Nanobody design against an anti-sigma factor antagonist

The target was the anti-sigma factor antagonist from a Spirochaetota bacterium, possibly a single domain of the protein.

Target sequence: MNIKHEIKDRVLIISIEGELISPQALDTDKHIIALIEKEKKERVIIDLTKVDFIDSTGLGILVTIRLYCKKNKILFATVGVNEKIKRTFTVTEMTSFLNIHDTIDKLL

Starting nanobody, numbered sequentially along the chain: QVQLVESGGGLVQAGGSLRLSCAASGFTSGIIMTRWYRQAPGKEREWVAAISADGDETYYADSVKGRFTISRDNAKNTVYLQMNSLKPEDTAVYYCNVLYLTRSARVSQYWGQGTQVTVSA

In silico complex, binder last:
Amino acid sequence: MNIKHEIKDRVLIISIEGELISPQALDTDKHIIALIEKEKKERVIIDLTKVDFIDSTGLGILVTIRLYCKKNKILFATVGVNEKIKRTFTVTEMTSFLNIHDTIDKLL
Amino acid sequence: QVQLVESGGGLVQAGGSLRLSCAASGFTSGIIMTRWYRQAPGKEREWVAAISADGDETYYADSVKGRFTISRDNAKNTVYLQMNSLKPEDTAVYYCNVLYLTRSARVSQYWGQGTQVTVSA
């Protein structure tokens, strides 16, 4: 599992590649929160375009980052969710909570 | 010990109102949101409304928008569902559900036992 980031103006974009599942996703929330604290941008976008699968651990990572952003008044969005993952989010009613969008273009 | 106690169900005529309550206790981990679901006889359980743990964010199913309002009282650790302009189609068992983050950072949920709402024509 790989994590990359880029900055576009006031936006920190964090791209995840691989699977957001236990055990390989452990500490991903800590890594990403450290990036957010370092870069101090007004908006964070989590790009899941290259993520193939998310389990309950992966959902917990996204929730943890989302709650950190809310506490610190950072705007949060999620993009690039495939149809398999969308069904997971819809079943758990998380689509609106994680502010899910199809592509990053509509957010920039 | 985790508990969810729903109350406020009953029989009401079409066009009437009811307020459901969901009192939560015993959660030692972070609550993410509290949700209401309903299940009519012979149908699958469907989502109705949700509210974030701090109360700042509310969400509604299209079938109830404008008629139902979800709210919370953090001092009482209670979530309410105000149901106005009730229709016979709203007849169901209404369930409270808490979505929470475990100590292992997993998303999990807990269901209440449900409360019956019956809307007569």
């Amino acid at each position: 599992m790989n994590i990359k980031h880029e900055i576009k103006d006031r936006v920190l974009i964090i791209s995840i590649e691989g699977e957001l599942i236990s055990p390989q996703a452990l500490d991903t929330d800590k890594h990403i929160i450290a990036l957010i604290e370092k870069e101090k941008k007004e908006r964070v976008i989590i790009d899941l375009t290259k993520v193939d699968f998310i389990d309950s651990t992966g959902l917990g990572i996204l929730v943890t980052i989302r709650l950190y952003c809310k506490k610190n008044k950072i705007l949060f969005a999620t993009v690039g969710v495939n149809e398999k993952i969308k069904r997971t989010f819809t079943v758990t009613e998380m689509t609106s909570f994680l502010n899910i969008h199809d592509t990053i273009d509509k957010l920039l | 010990q985790v508990q969810l106690v729903e109350s406020g169900g009953g029989l009401v005529q079409a066009g009437g109102s009811l307020r459901l309550s969901c009192a939560a206790s015993g959660f030692t981990s972070g609550i993410i949101m509290t949700r209401w679901y309903r299940q009519a006889p012979g149908k699958e359980r469907e989502w109705v409304a949700a509210i974030s743990a701090d109360g700042d964010e509310t969400y509604y199913a299209d079938s109830v928008k404008g008629r139902f309002t979800i709210s919370r009282d953090n001092a009482k650790n209670t979530v309410y569902l105000q149901m106005n302009s009730l229709k016979p189609e709203d007849t169901a068992v209404y369930y409270c559900n808490v979505l929470y983050l475990t100590r292992s950072a997993r998303v999990s949920q807990y269901w209440g036992q449900g409360t019956q709402v019956t809307v007569s024509a």

All structures and effects described here are model predictions, and none has been tested by experiment.

Round 1 made the change V107->P in the binder's CDR3. Predicted affinity: down. V107 had formed a backbone-to-backbone hydrogen bond with target S56 and rested against target L59. The variant could not be placed on the target with confidence. Proline has no backbone NH and restricts the shape of a loop, so it may have disturbed that pairing. The starting design remained the incumbent, the best design so far.

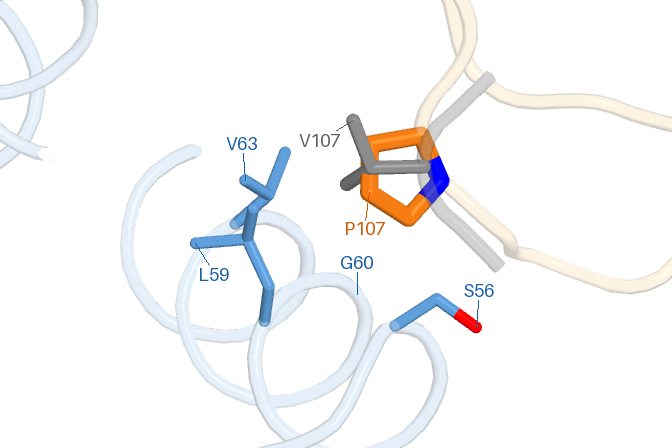
V107->P near target S56, L59, G60 and V63, with the old side chain in gray, the new one in orange and target residues in blue. Throughout, dashed lines are the polar contacts of just the one model drawn; the description keeps to bonds found in a majority of the models.

Round 2 combined D56->G, A105->L and Q109->A, which left the binder's predicted hold looser than the incumbent's. Binder D56 in CDR2 had only grazed target K70. In CDR3, A105 had brushed target S56, T57 and G60, and Q109 had no regular partner. No reliable binding arrangement emerged, and the loss could not be assigned to any one change. All three were dropped.

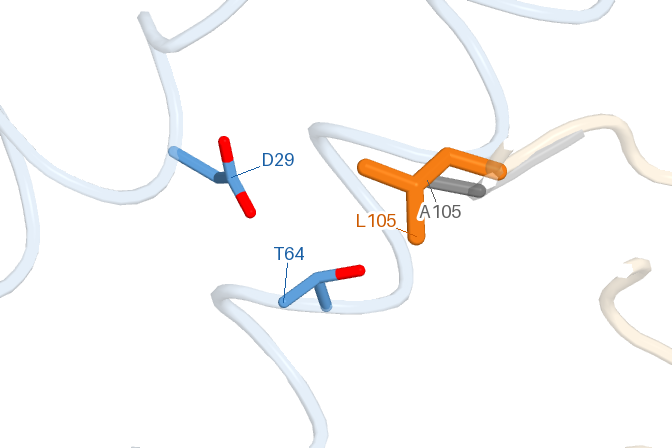
A105->L with target D29 and T64.

In round 3, introducing Y59->S into CDR2 kept the predicted affinity about level. The tyrosine had lain against target S96, which the smaller serine only just reached. That ring contact apparently contributed little in this design. With nothing gained, the tyrosine stayed.

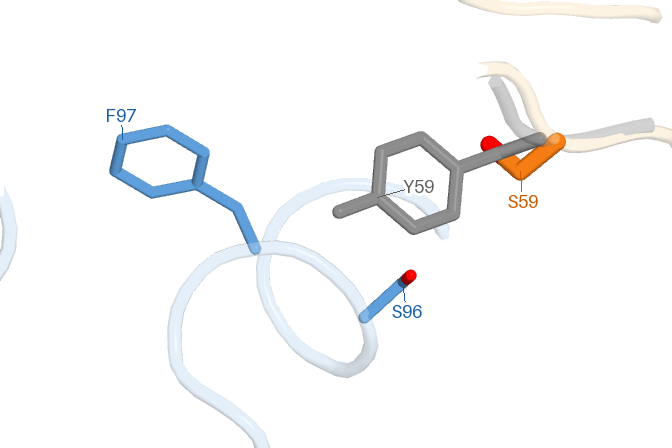
Y59->S with target S96 and F97.

Round 4 brought together E57->W, R106->Q and V107->Y. Predicted affinity: down. Binder E57 in CDR2 had formed salt bridges with target R66 and K70, while R106 and V107 in CDR3 had sat against target S56 and L59. The variant's position was uncertain. Losing the acid or adding two bulky rings could have been responsible, but these effects were not separable. The incumbent stood.

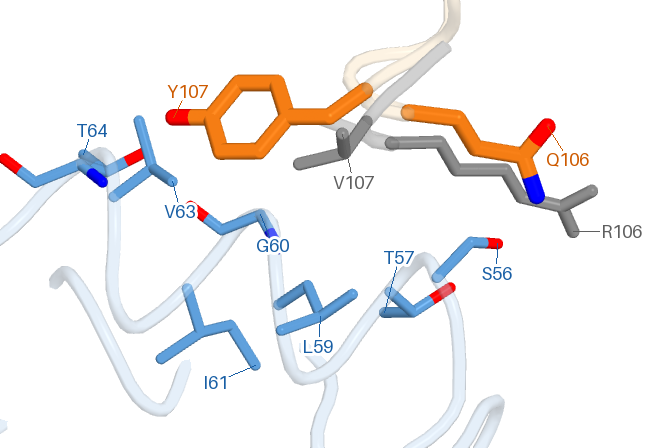
V107->Y and R106->Q laid onto the earlier design's pose, near target S56, T57, L59 and G60.

Round 5 tried E57->Q alone, and it loosened the modelled hold on the target. No dependable placement was found. Glutamine is nearly the size of glutamate but is neutral, so it cannot form the salt bridges to target R66 and K70. This pointed to the negative charge as the useful feature, a reading that also fitted the tryptophan in round 4. E57 was retained.

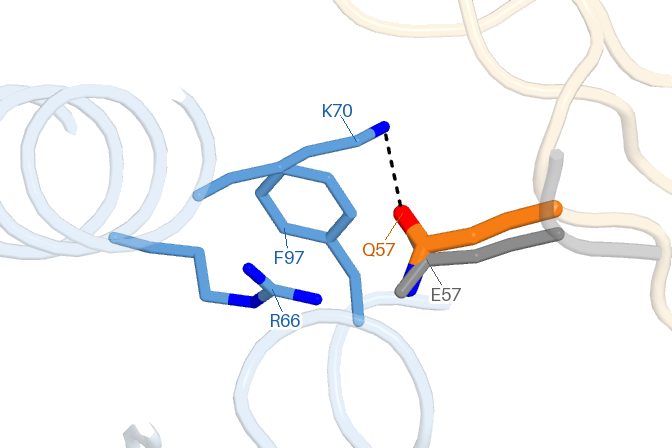
E57->Q with target R66, K70 and F97.

In round 6, introducing L99->W into CDR3 left the expected affinity roughly where it was. The leucine had touched target M94, and the tryptophan reached both M94 and E93. There seemed to be room for a larger hydrophobic group, though the extra contact brought no clear benefit. The change was not adopted.

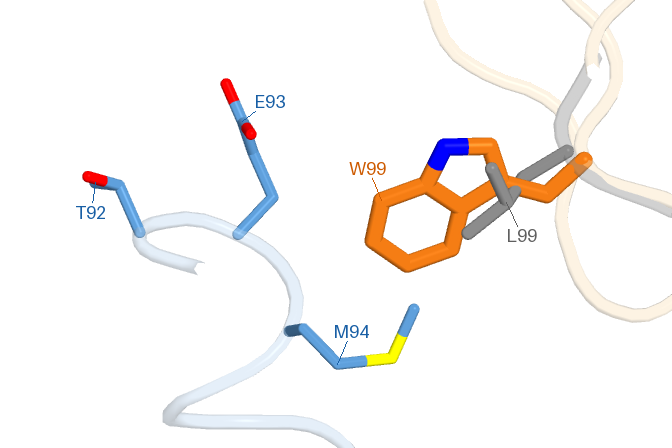
L99->W with target T92, E93 and M94.

Round 7 changed the same position, L99->T. Predicted affinity: down. Where leucine had met target M94, the threonine variant gave no trustworthy complex. Threonine is shorter and more polar. Taken with the tolerated tryptophan, this suggested that the position needed a reasonably large nonpolar side chain. L99 stayed.

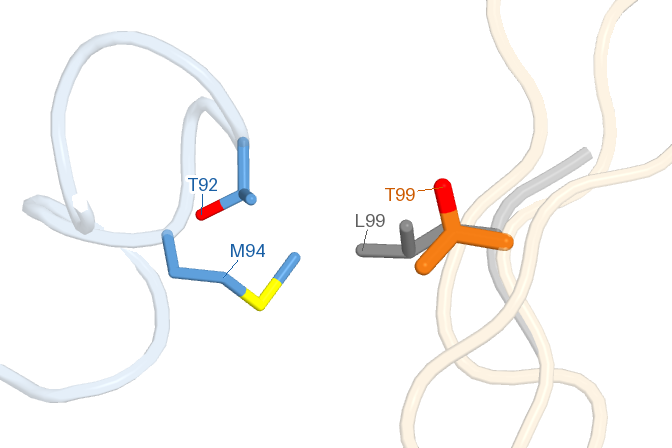
L99->T with target T92 and M94.

Round 8 combined R35->Y, S52->E and L101->S, leaving the predicted hold much looser than the incumbent's. Binder R35 in CDR1 had hydrogen-bonded to the backbone of target T92 and lain against E93. S52 in CDR2 had skimmed target K70, and L101 in CDR3 had covered target G60. How the variant would sit was unresolved. Removing a positive charge beside E93 and a hydrophobic cover over G60 were both plausible costs, but neither was isolated. The set was discarded.

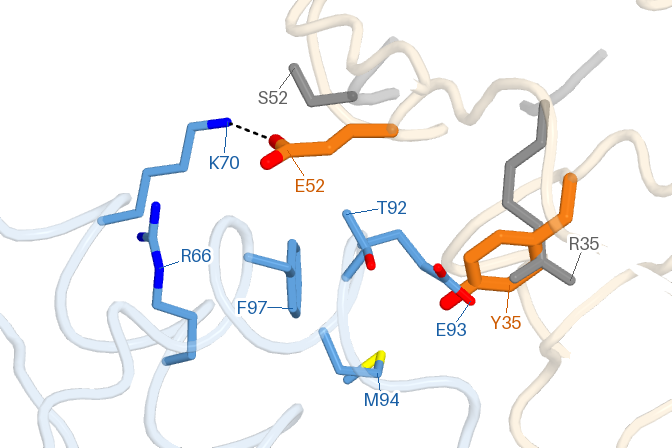
R35->Y and S52->E with target R66, K70, T92, E93, M94 and F97.

In round 9, introducing A105->P into CDR3 raised the predicted affinity. The alanine had made only glancing contact with target S56, T57 and G60, whereas the proline settled against target D29, G60 and I61. Glycine leaves an open patch on a helix surface, and the compact ring probably filled the space beside it. Proline may also have steadied the loop. This variant became the incumbent.

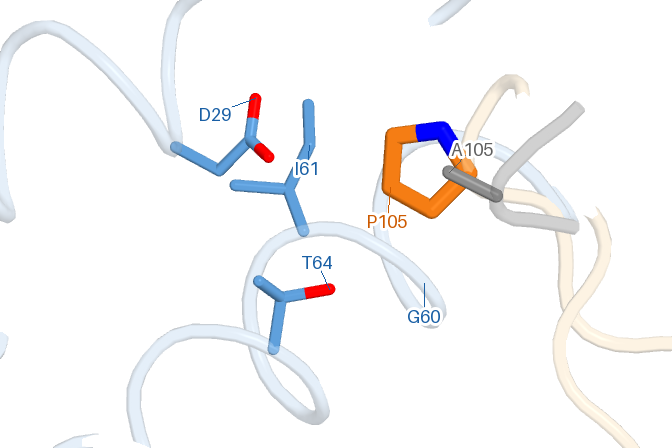
A105->P with target D29, G60, I61 and T64.

Round 10 applied D56->Q, R106->L and V107->N. Predicted affinity: sharply down. In the new incumbent, binder D56 had a salt bridge to target K70, and R106 hydrogen-bonded to target S56 while lying against S56 and T57. V107 still held target S56 and L59. The variant could not be positioned reliably. It gave up an acid, a hydrogen-bonding side chain and a nonpolar contact at once, so their shares of the loss were unknown. None was kept.

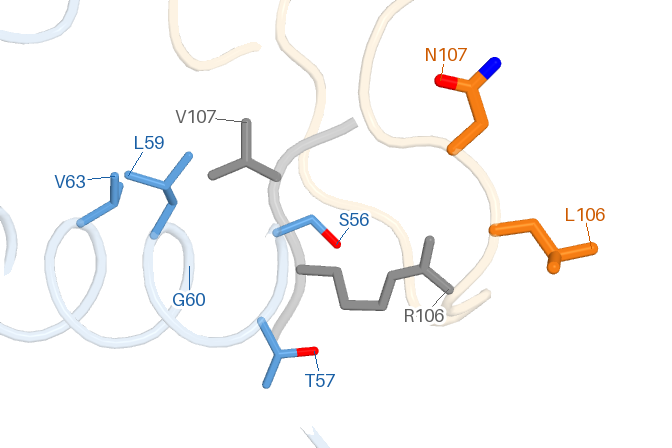
V107->N and R106->L laid onto the earlier design's pose, near target S56, T57, L59, G60 and V63.

Round 11 made S52->T in CDR2, which tightened the computed hold relative to the incumbent. The serine had no consistent partner in that design, but the threonine reached target F97. Threonine keeps the hydroxyl and adds a methyl group, which likely extended the nonpolar surface around the phenyl ring without crowding it. The change was carried forward alongside P105.

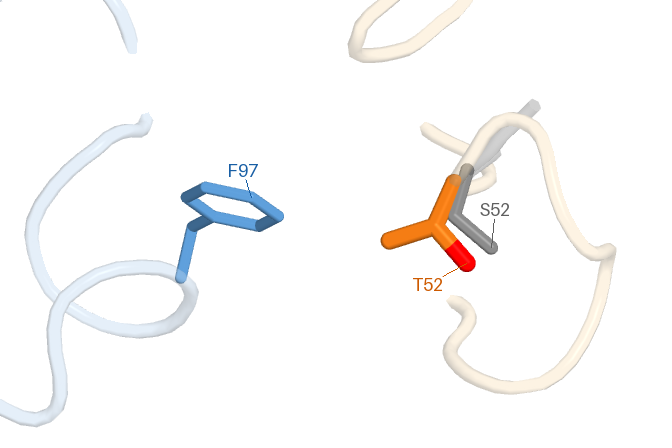
S52->T with target F97.

In round 12, introducing M33->Y into CDR1 greatly lowered the predicted affinity. The methionine had nestled against target F97. The tyrosine instead lay against target E93 and hydrogen-bonded to its backbone. Binder T52 also lost its contact with F97, and P105 lost target D29. The rigid ring seemed to shift the fit more widely, and one new hydrogen bond did not compensate. M33 was retained.

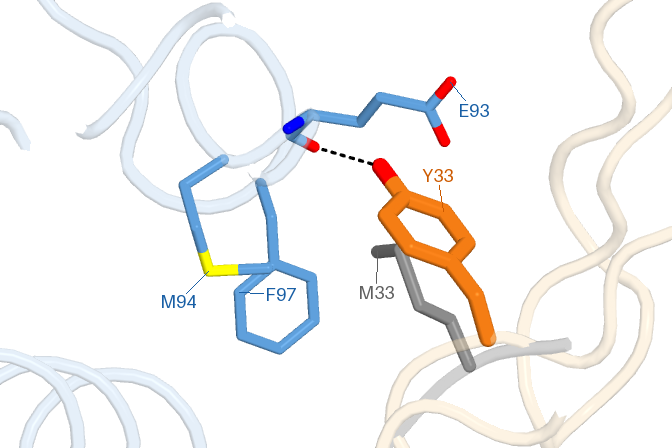
M33->Y with target E93, M94 and F97.

Round 13 returned to CDR2 with Y59->V. Predicted affinity: down. By then the binder's tyrosine rested on both target S96 and F97, while the valine barely reached S96. Serine had been tolerated here in round 3, but in a design where the tyrosine had no firm F97 contact. The ring may have become more useful since, or branched valine may have suited the site less well than serine. The incumbent was unchanged.

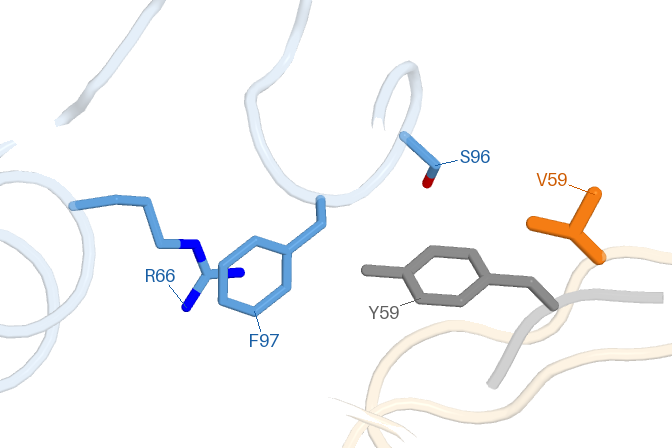
Y59->V with target R66, S96 and F97.

Round 14 combined S29->D in CDR1 with S104->G and Q109->E in CDR3, and the predicted hold came out tighter. Binder positions 29 and 109 had no lasting target contact before or after, and position 104 only brushed target L26 in both designs. Elsewhere, binder R106 gained a hydrogen bond to target S56, one also seen in an earlier incumbent. The changed residues' own contacts did not explain the gain. An effect on loop shape or overall charge was possible, but no single change could be credited. All three entered the incumbent.

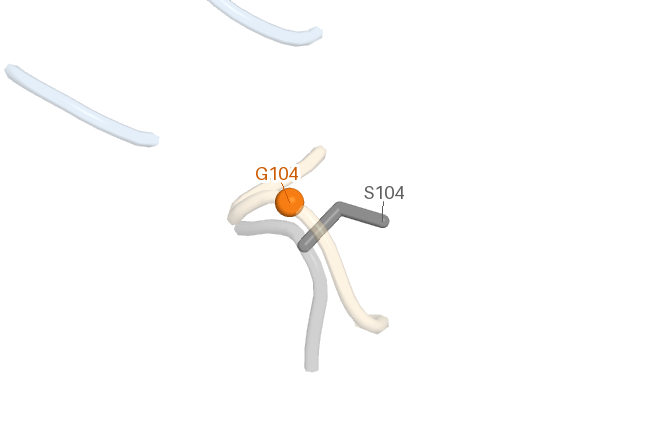
S104->G, with no target residue close enough to be drawn.

In round 15, introducing P105->T into CDR3 lowered the expected affinity by a large margin. The proline's snug fit against target D29, G60 and I61 gave way to faint contacts with those residues and with target S56 and T57. Framework residue W47 of the binder also lost a hydrogen bond to target E93. Alanine had made similarly faint contacts, so the proline's shape and rigidity appeared to matter. P105 stayed.

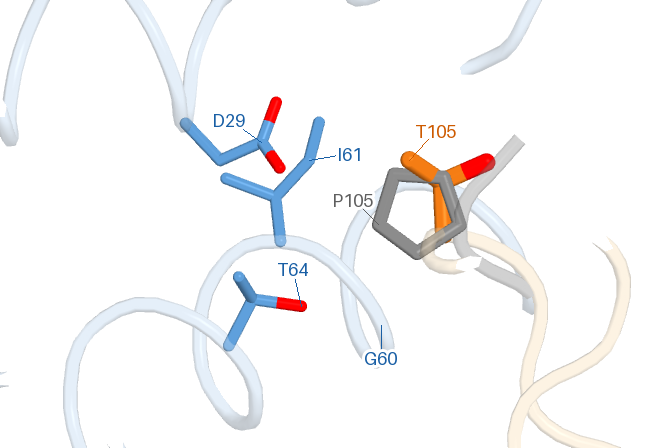
P105->T with target D29, G60, I61 and T64.

Round 16 combined R35->W, Y59->G and P105->D. Predicted affinity: sharply down. Binder R35 had by then formed a salt bridge with target E93, Y59 had lain against target E93 and S96, and P105 had fitted against target D29, G60 and I61. No convincing complex was obtained. An aspartate near target D29 might be repelled, and losing proline had already been costly alone, but the three changes could not be weighed separately. They were dropped.

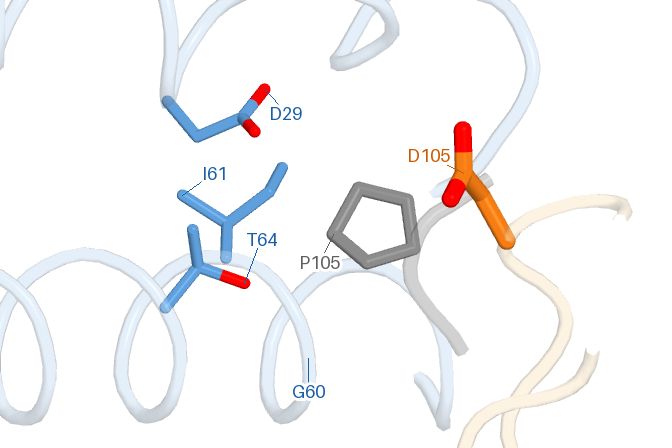
P105->D laid onto the earlier design's pose, near target D29, G60, I61 and T64.

Round 17 made G30->I in CDR1, leaving the modelled hold about as it was. The glycine had no persistent target contact, and the isoleucine only grazed target L67. The two nonpolar side chains probably met too lightly to add much. The incumbent was kept.

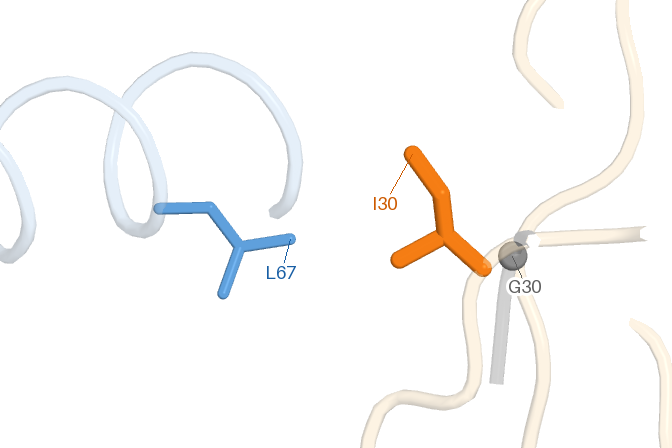
G30->I with target L67.

The best design overall was the incumbent from round 14, carrying S29->D, S52->T, S104->G, A105->P and Q109->E. Its predicted binding was far better than that of the start, although confidence in its modelled interface was only moderate.

Final sequence: QVQLVESGGGLVQAGGSLRLSCAASGFTDGIIMTRWYRQAPGKEREWVAAITADGDETYYADSVKGRFTISRDNAKNTVYLQMNSLKPEDTAVYYCNVLYLTRGPRVSEYWGQGTQVTVSA

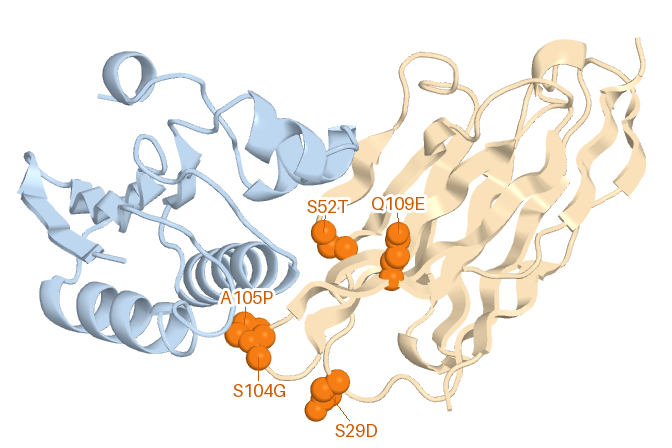
The whole final complex, with the target in pale blue, the binder in pale orange and side chains that differ from the start as orange spheres.

For this target, the predictions favored close nonpolar contact on a mostly helical surface, supported by matching charges. Near target D29, G60 and I61, proline at binder position 105 had the clearest support. Beside it, binder L101 covered target G60 and V63, R106 hydrogen-bonded to target S56, and V107 paired with the S56 backbone while touching target L59. Target F97 was met by binder I32, M33 and T52, where a flexible methionine at 33 and a small methyl-bearing side chain at 52 were preferred. Binder position 99 did best with leucine or tryptophan, although L99 made no firm contact in the final model.

The predictions also favored acids facing target R66 and K70. The evidence was direct for binder E57, while D54 and D56 were supported mainly by their modelled salt bridges to K70. Target E93 paired with binder R35 and was surrounded by binder M33, W47, A50 and Y59, though R35 was never changed alone.

The single changes the predictions argued against were proline at binder position 107, neutral glutamine at 57, tyrosine at 33, threonine at 99 or 105, and valine at 59. Extra bulk at 30 or 99 brought no clear predicted gain.